# Designing a minibinder for tubulin-specific chaperone A

How does a small protein grip a surface where charged and oily side chains sit side by side? That is the puzzle on this largely helical face of tubulin-specific chaperone A from Pezizales fungi, because covering a charge means stripping away some of its water.

Target sequence: MPPPSALDIRTSSVVRLIKEESSYHKELASAKKSLEKMLAGEEPDEYELRQQRKVVEETKAMIPEVRTRLQTALEALKFQLELQKSPESEPAQCKEKAQKAIDDAQKLLGEALE

Starting binder: MSNAEAVKELTKFIKRRMKKASRLDKRGFKVILKYLKENPNASFEELKYFLYEEGYGDEDEELMAVLYYLQALANGYSPEEAEEIVEEELAR

A model of the two together, with the target as the first chain:
């Protein structure tokens, strides 16, 4: 197996972190929906409510943490791509994948947390 | 030591670090543990390639600790010496 290039490594890191943030958004939505069900029920269990509120808050806290890592990985990818601006430094497909990952990350980072 | 013995020691090392790791780092450690269960004779180069394909790079310091530890074992250091080497590498 040939080792991946520095550009490929940086690209894969950004792609992974985008997927991880998306995963936390899904987990948060699911946790909030579960909490809403508990609050809508009759005679809610205080212990279970406290535990579910904890799950919501802990999941919510993960999103800024992954965004910080994504911002770091994004800057590293941008820097790597700029270093390799010569047409002979990397295959065009690798540079296109890197630019797409940059665009996707910038789109995600520009979305407000809701 | 053999690759299999090194993978066993690495697994113990990962489980120890996972106890104190952030949730984000725990996800990465779980990916590595699954790989090691499926590849109990993995070499340092095989693990390094796997991590890079999964999108873990230099900026993932806790996951780079895994590579430092395995490389130290592969270079003949004891598990205790390998842990010291990891801490020195992470200290920059």

All structures and binding effects here are computed, and none has been checked by experiment. Each variant alters the working design, the best binder so far. Residues belong to the binder unless marked as the target's.

## Helix 2 and the target's arginines

Problem: What comes of L to F at position 24 and Y to Q at position 56? L24 touches target V66 and R69, and Y56 lies against target R16.

Solution: Computed binding goes down sharply, and no reliable bound arrangement emerges. Crowding at 24 or losing the ring at 56 could be responsible.

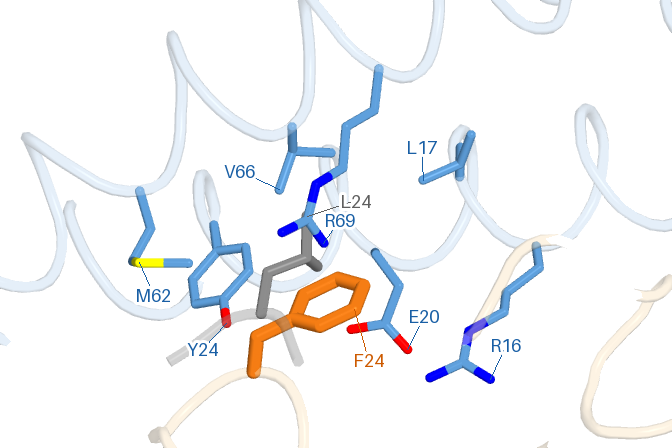
L to F at position 24, old side chain gray and new orange, with target residues including V66 and R69 in blue. Only one of the repeated predictions is pictured each time, with dashes for its possible hydrogen bonds; the text goes by what most predictions agree on, which may be fewer bonds.

Problem: What about R to M at position 23, L to I at position 24 and D to N at position 25? R23 touches target M62, L24 meets target V66 and R69, and D25 forms a salt bridge with that arginine.

Solution: The trio is predicted to boost binding greatly and enters the working design. M23 adds target E58, I24 adds target M62 and E65, and N25 hydrogen-bonds to target R69. Broader packing may help, though no change is isolated.

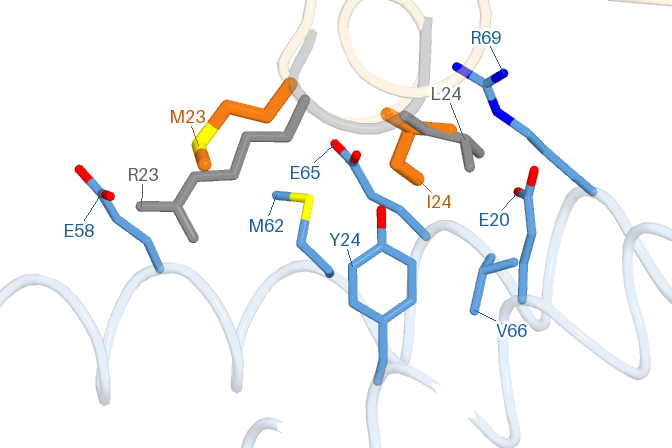
L to I at position 24 and R to M at position 23, near target E58, M62 and V66.

Problem: What does L to D at position 63 do? L63, on helix 4, has no lasting target contact.

Solution: Computed binding goes up, and the change stays. D63 forms salt bridges with target R16 and R69, apparently giving an idle position a useful charge.

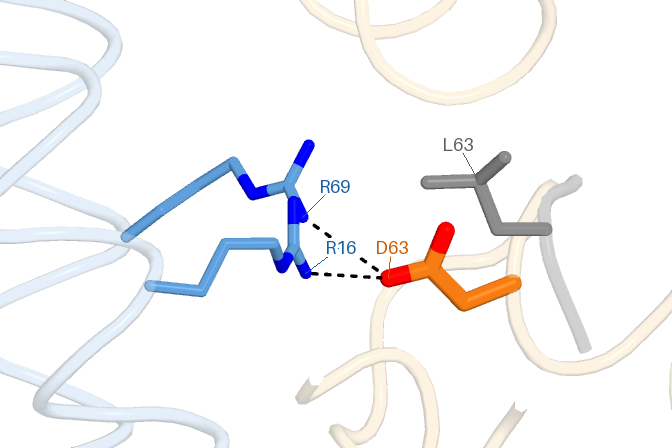
L to D at position 63, with target R16 and R69.

Problem: How do I to L at position 24 and R to S at position 27 fare? I24 touches target Y24, E65, V66 and R69, while R27 engages target S23, Y24 and E27.

Solution: This variant is less likely to bind, by the model. L24 misses target E65, and S27 only grazes target Y24. Poorer packing or the lost salt bridge to target E27 may explain it.

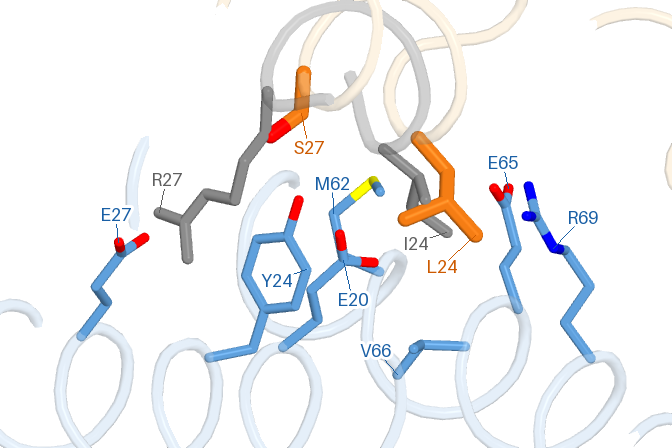
I to L at position 24 and R to S at position 27, near target Y24, E27 and E65.

## Helix 3 and its neighbors

Problem: What follows from Y to L at position 52 and E to W at position 59? Y52 rests on target P4 and I9, and E59 brushes target R10.

Solution: The pair is predicted to diminish binding greatly. L52 keeps both partners and W59 leans on target R10, but G55 and D58 lose backbone hydrogen bonds to target S13. Bulky tryptophan may disturb their loop.

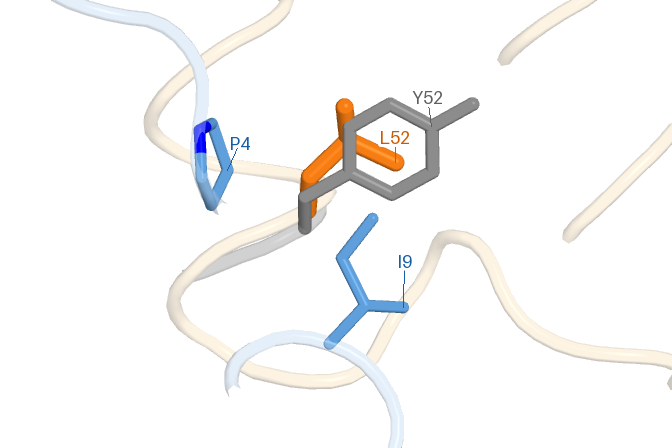
Y to L at position 52, with target P4 and I9.

Problem: What about M to R at position 23, where methionine touches target M62?

Solution: Computed binding is about level, so M23 stays. R23 keeps that contact and pairs with target E27, while D58 and D63 lose salt bridges to target R69. Gains and losses may cancel.

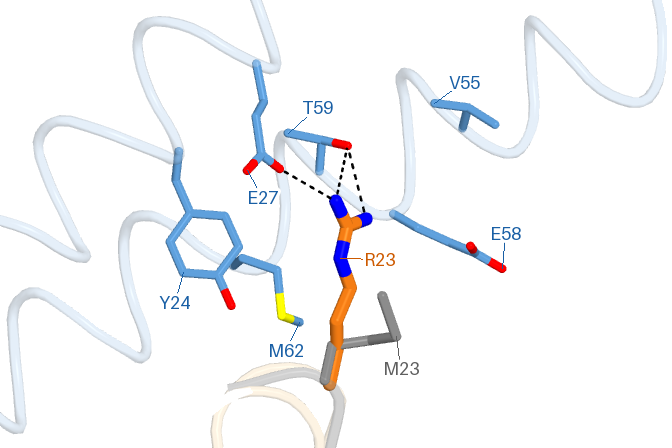
M to R at position 23, near target E27 and M62.

Problem: What do K to M at position 48 and E to S at position 53 bring? K48 has no regular target partner, and E53 makes a backbone hydrogen bond with target S12.

Solution: This variant is more likely to bind, by the model, and becomes the working design. M48 remains unengaged and S53 keeps the bond. Target R69 trades contacts with D58, D60 and D63 for hydrogen bonds with S22 and N25, but the contacts offer no clear explanation.

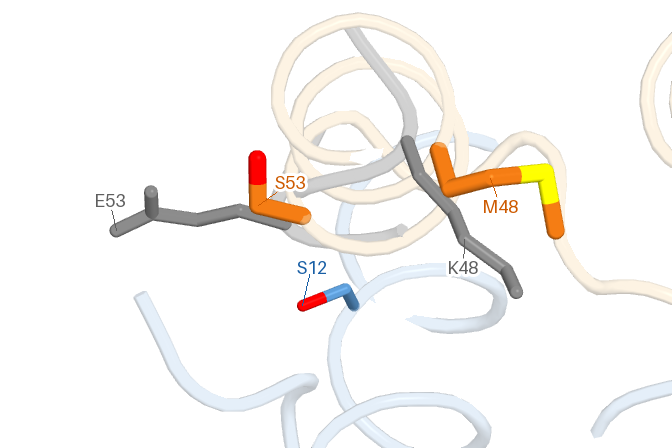
E to S at position 53 and K to M at position 48, with target S12.

## The loop after helix 3

Problem: What does E to V at position 59 do? E59 now forms a salt bridge with target R10.

Solution: Computed binding goes down. V59 touches target S13, which loses its backbone bonds with G55 and D58. Although D58 picks up target R10, an acid at 59 seems to help seat the loop.

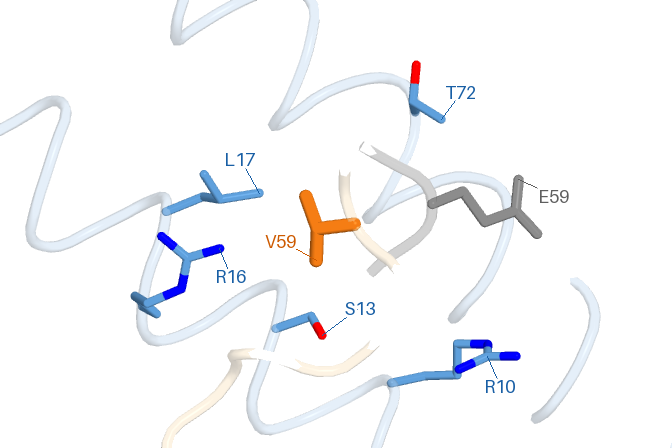
E to V at position 59, near target R10 and S13.

Problem: How do S to A at position 53 and G to N at position 57 fare? S53 and G57 make backbone hydrogen bonds with target S12 and R10, respectively.

Solution: Computed binding goes down steeply. A53 keeps its bond, while N57 hydrogen-bonds to target S13 and both G55 and D58 let go of it. The loop may need glycine's flexibility.

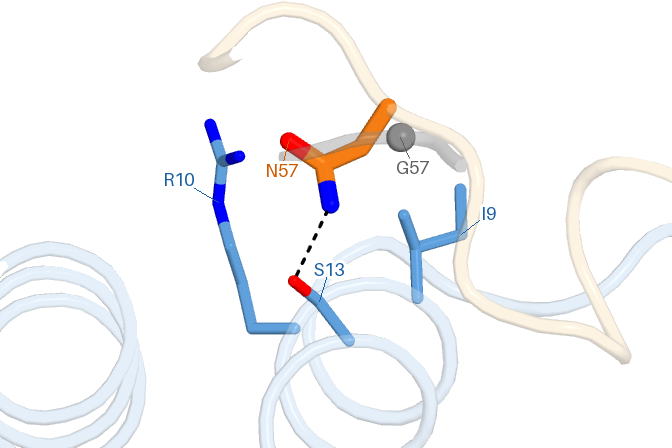
G to N at position 57, near target R10 and S13.

Problem: What comes of E to L at position 45 and D to K at position 58? E45 grazes target M1, while D58 has a backbone bond with target S13 and a salt bridge with target R16.

Solution: The variant is far less likely to bind, by the model. L45 makes no lasting contact, K58 lies against target I9 and R10, and E59 loses its salt bridge. Lysine's positive charge probably sits poorly among arginines.

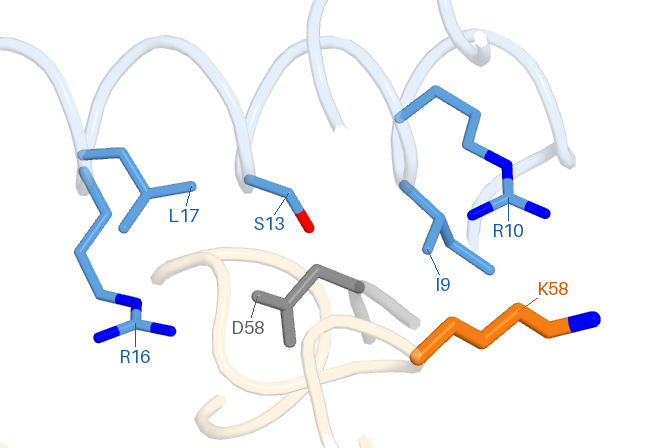
D to K at position 58, near target I9, R10 and R16.

Problem: What about R to Q at position 27, G to A at position 57 and D to E at position 60? R27 touches target Y24 and M62 and pairs with target E27. G57 bonds to target R10, and D60 pairs with target R69.

Solution: Together they are predicted to diminish binding severely. Q27 touches target E20 and Y24, A57 skims target I9 and S13, and E60 rests on target R69. Both salt bridges and several backbone bonds vanish, and any of these losses could matter.

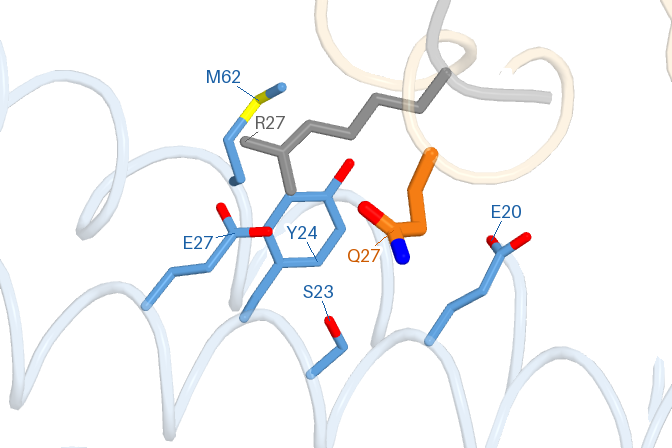
R to Q at position 27, near target E20, Y24 and E27.

Problem: What follows from S to R at position 53 and Y to W at position 56? S53 bonds to target S12, and Y56 touches target R16.

Solution: Computed binding goes down sharply, with no dependable placement of the binder. The larger side chains may not fit so near the target helix.

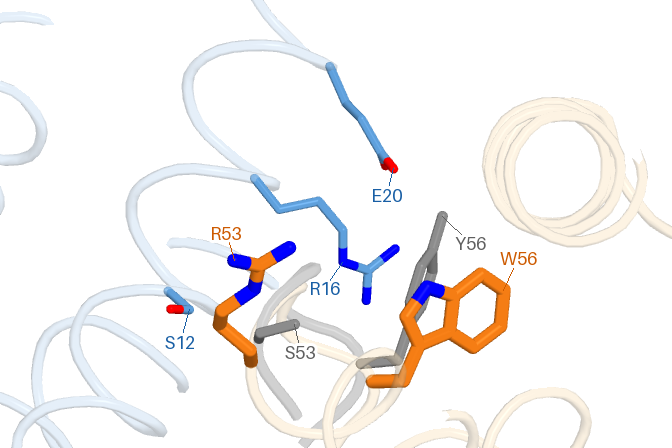
S to R at position 53 and Y to W at position 56, near target S12 and R16.

## Position 24 and the patch around target V66

Problem: What do I to N at position 24, Y to L at position 52 and E to F at position 59 bring? I24 touches target Y24, M62, E65, V66 and R69. Y52 meets target P4 and I9, and E59 pairs with target R10.

Solution: By the model, this variant is much less likely to bind. The binder shifts: N24 disengages, L52 meets target P4 and S12, and F59 lies along target I9, S12, S13 and R16. Losing both an oily anchor and a salt bridge may let it slide.

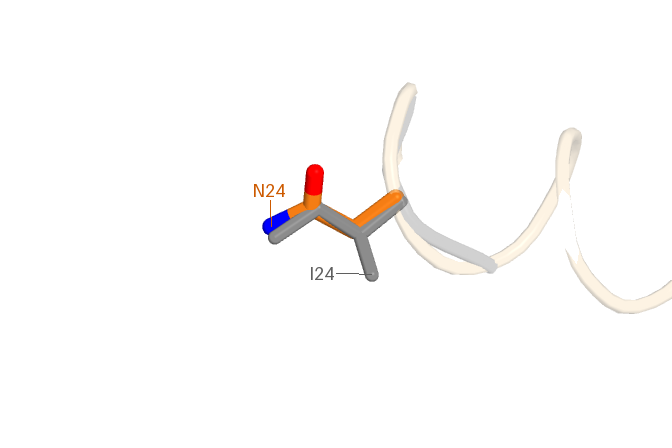
I to N at position 24, with the old binder overlaid on the new pose.

Problem: How do I to V at position 24 and E to D at position 59 fare? I24 covers the patch around target V66, and E59 pairs with target R10.

Solution: The pair is predicted to boost binding and joins the working design. V24 keeps every partner except target Y24, and D59 keeps the salt bridge. Shorter side chains may give up less freedom on binding, though the contacts alone do not explain the gain.

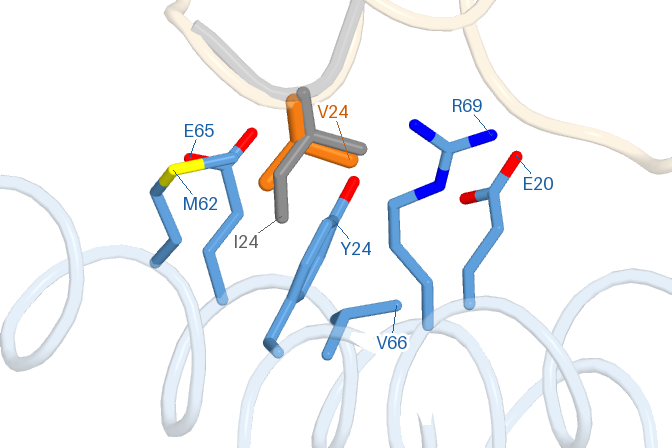
I to V at position 24, near target M62, V66 and R69.

Problem: What comes of V to N at position 24 and D to S at position 60? V24 touches target M62, E65, V66 and R69, and D60 pairs with that arginine.

Solution: Computed binding goes down drastically, and no convincing complex forms. Lost oily packing, lost charge pairing or both are plausible causes.

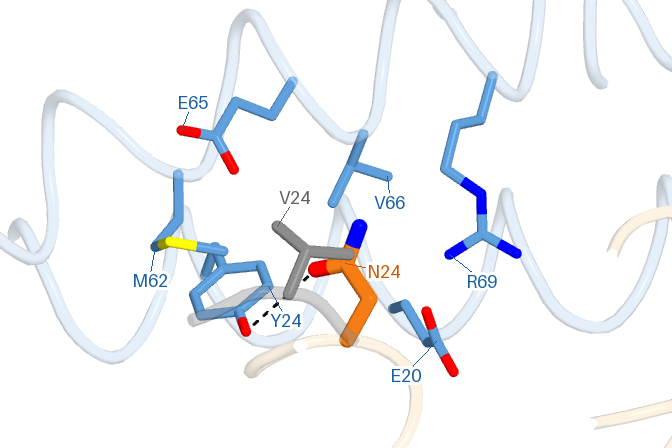
V to N at position 24, near target M62 and V66.

Problem: What about V to F at position 24, Y to W at position 35 and L to R at position 67? V24 covers the same patch, while Y35 and L67 have no persistent target contact.

Solution: The changes are predicted to diminish binding. F24 trades target M62 and E65 for target R16 and L17, while W35 and R67 stay unengaged. The ring may be too large for valine's spot.

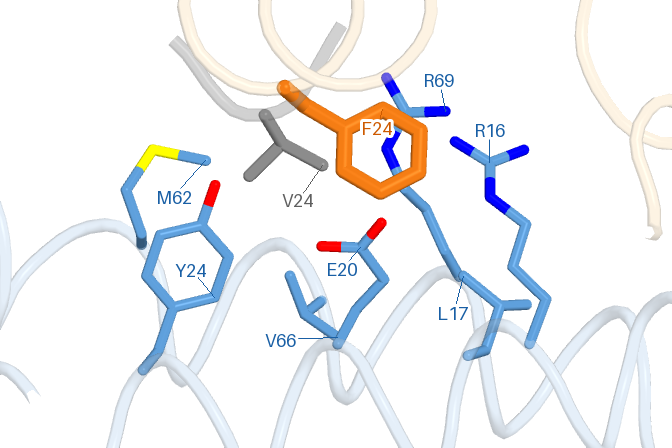
V to F at position 24, near target R16, L17 and V66.

## The whole interface

The best design carries M23, V24, N25, M48, S53, D59 and D63. By the model, it is far more likely to bind than the starting binder.

Final sequence: MSNAEAVKELTKFIKRRMKKASMVNKRGFKVILKYLKENPNASFEELMYFLYSEGYGDDDEEDMAVLYYLQALANGYSPEEAEEIVEEELAR

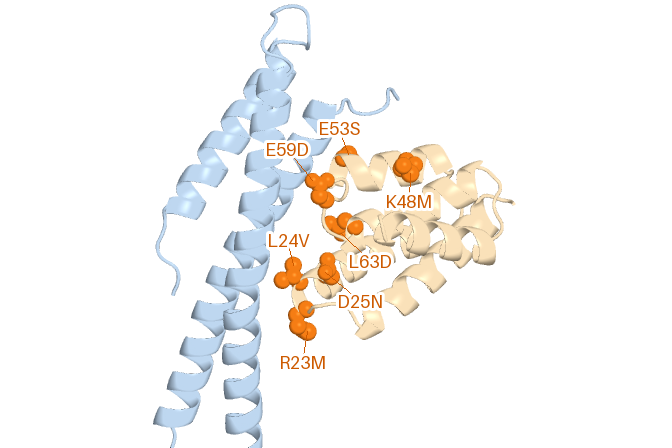
The final complex, target pale blue and binder pale orange, with changed side chains as orange spheres.

The predictions favor a compact, beta-branched oily residue, valine or isoleucine, at position 24 against target M62 and V66, with R27 reaching target E27. They also favor acids facing the target's arginines: D59 for R10, D58 and D63 for R16, and D60 for R69. Y49 and Y52 cover the target's N-terminal stretch, Y56 lies on target R16, and the loop holding G55 and G57 makes backbone bonds with the target helix.

They argue against asparagine or phenylalanine at 24, replacing glycine at 57, positive charge at 58 and oily residues at 59. Most of these lessons rest on combined changes, so the clearest predicted preferences are the acids at 59 and 63, each probed alone.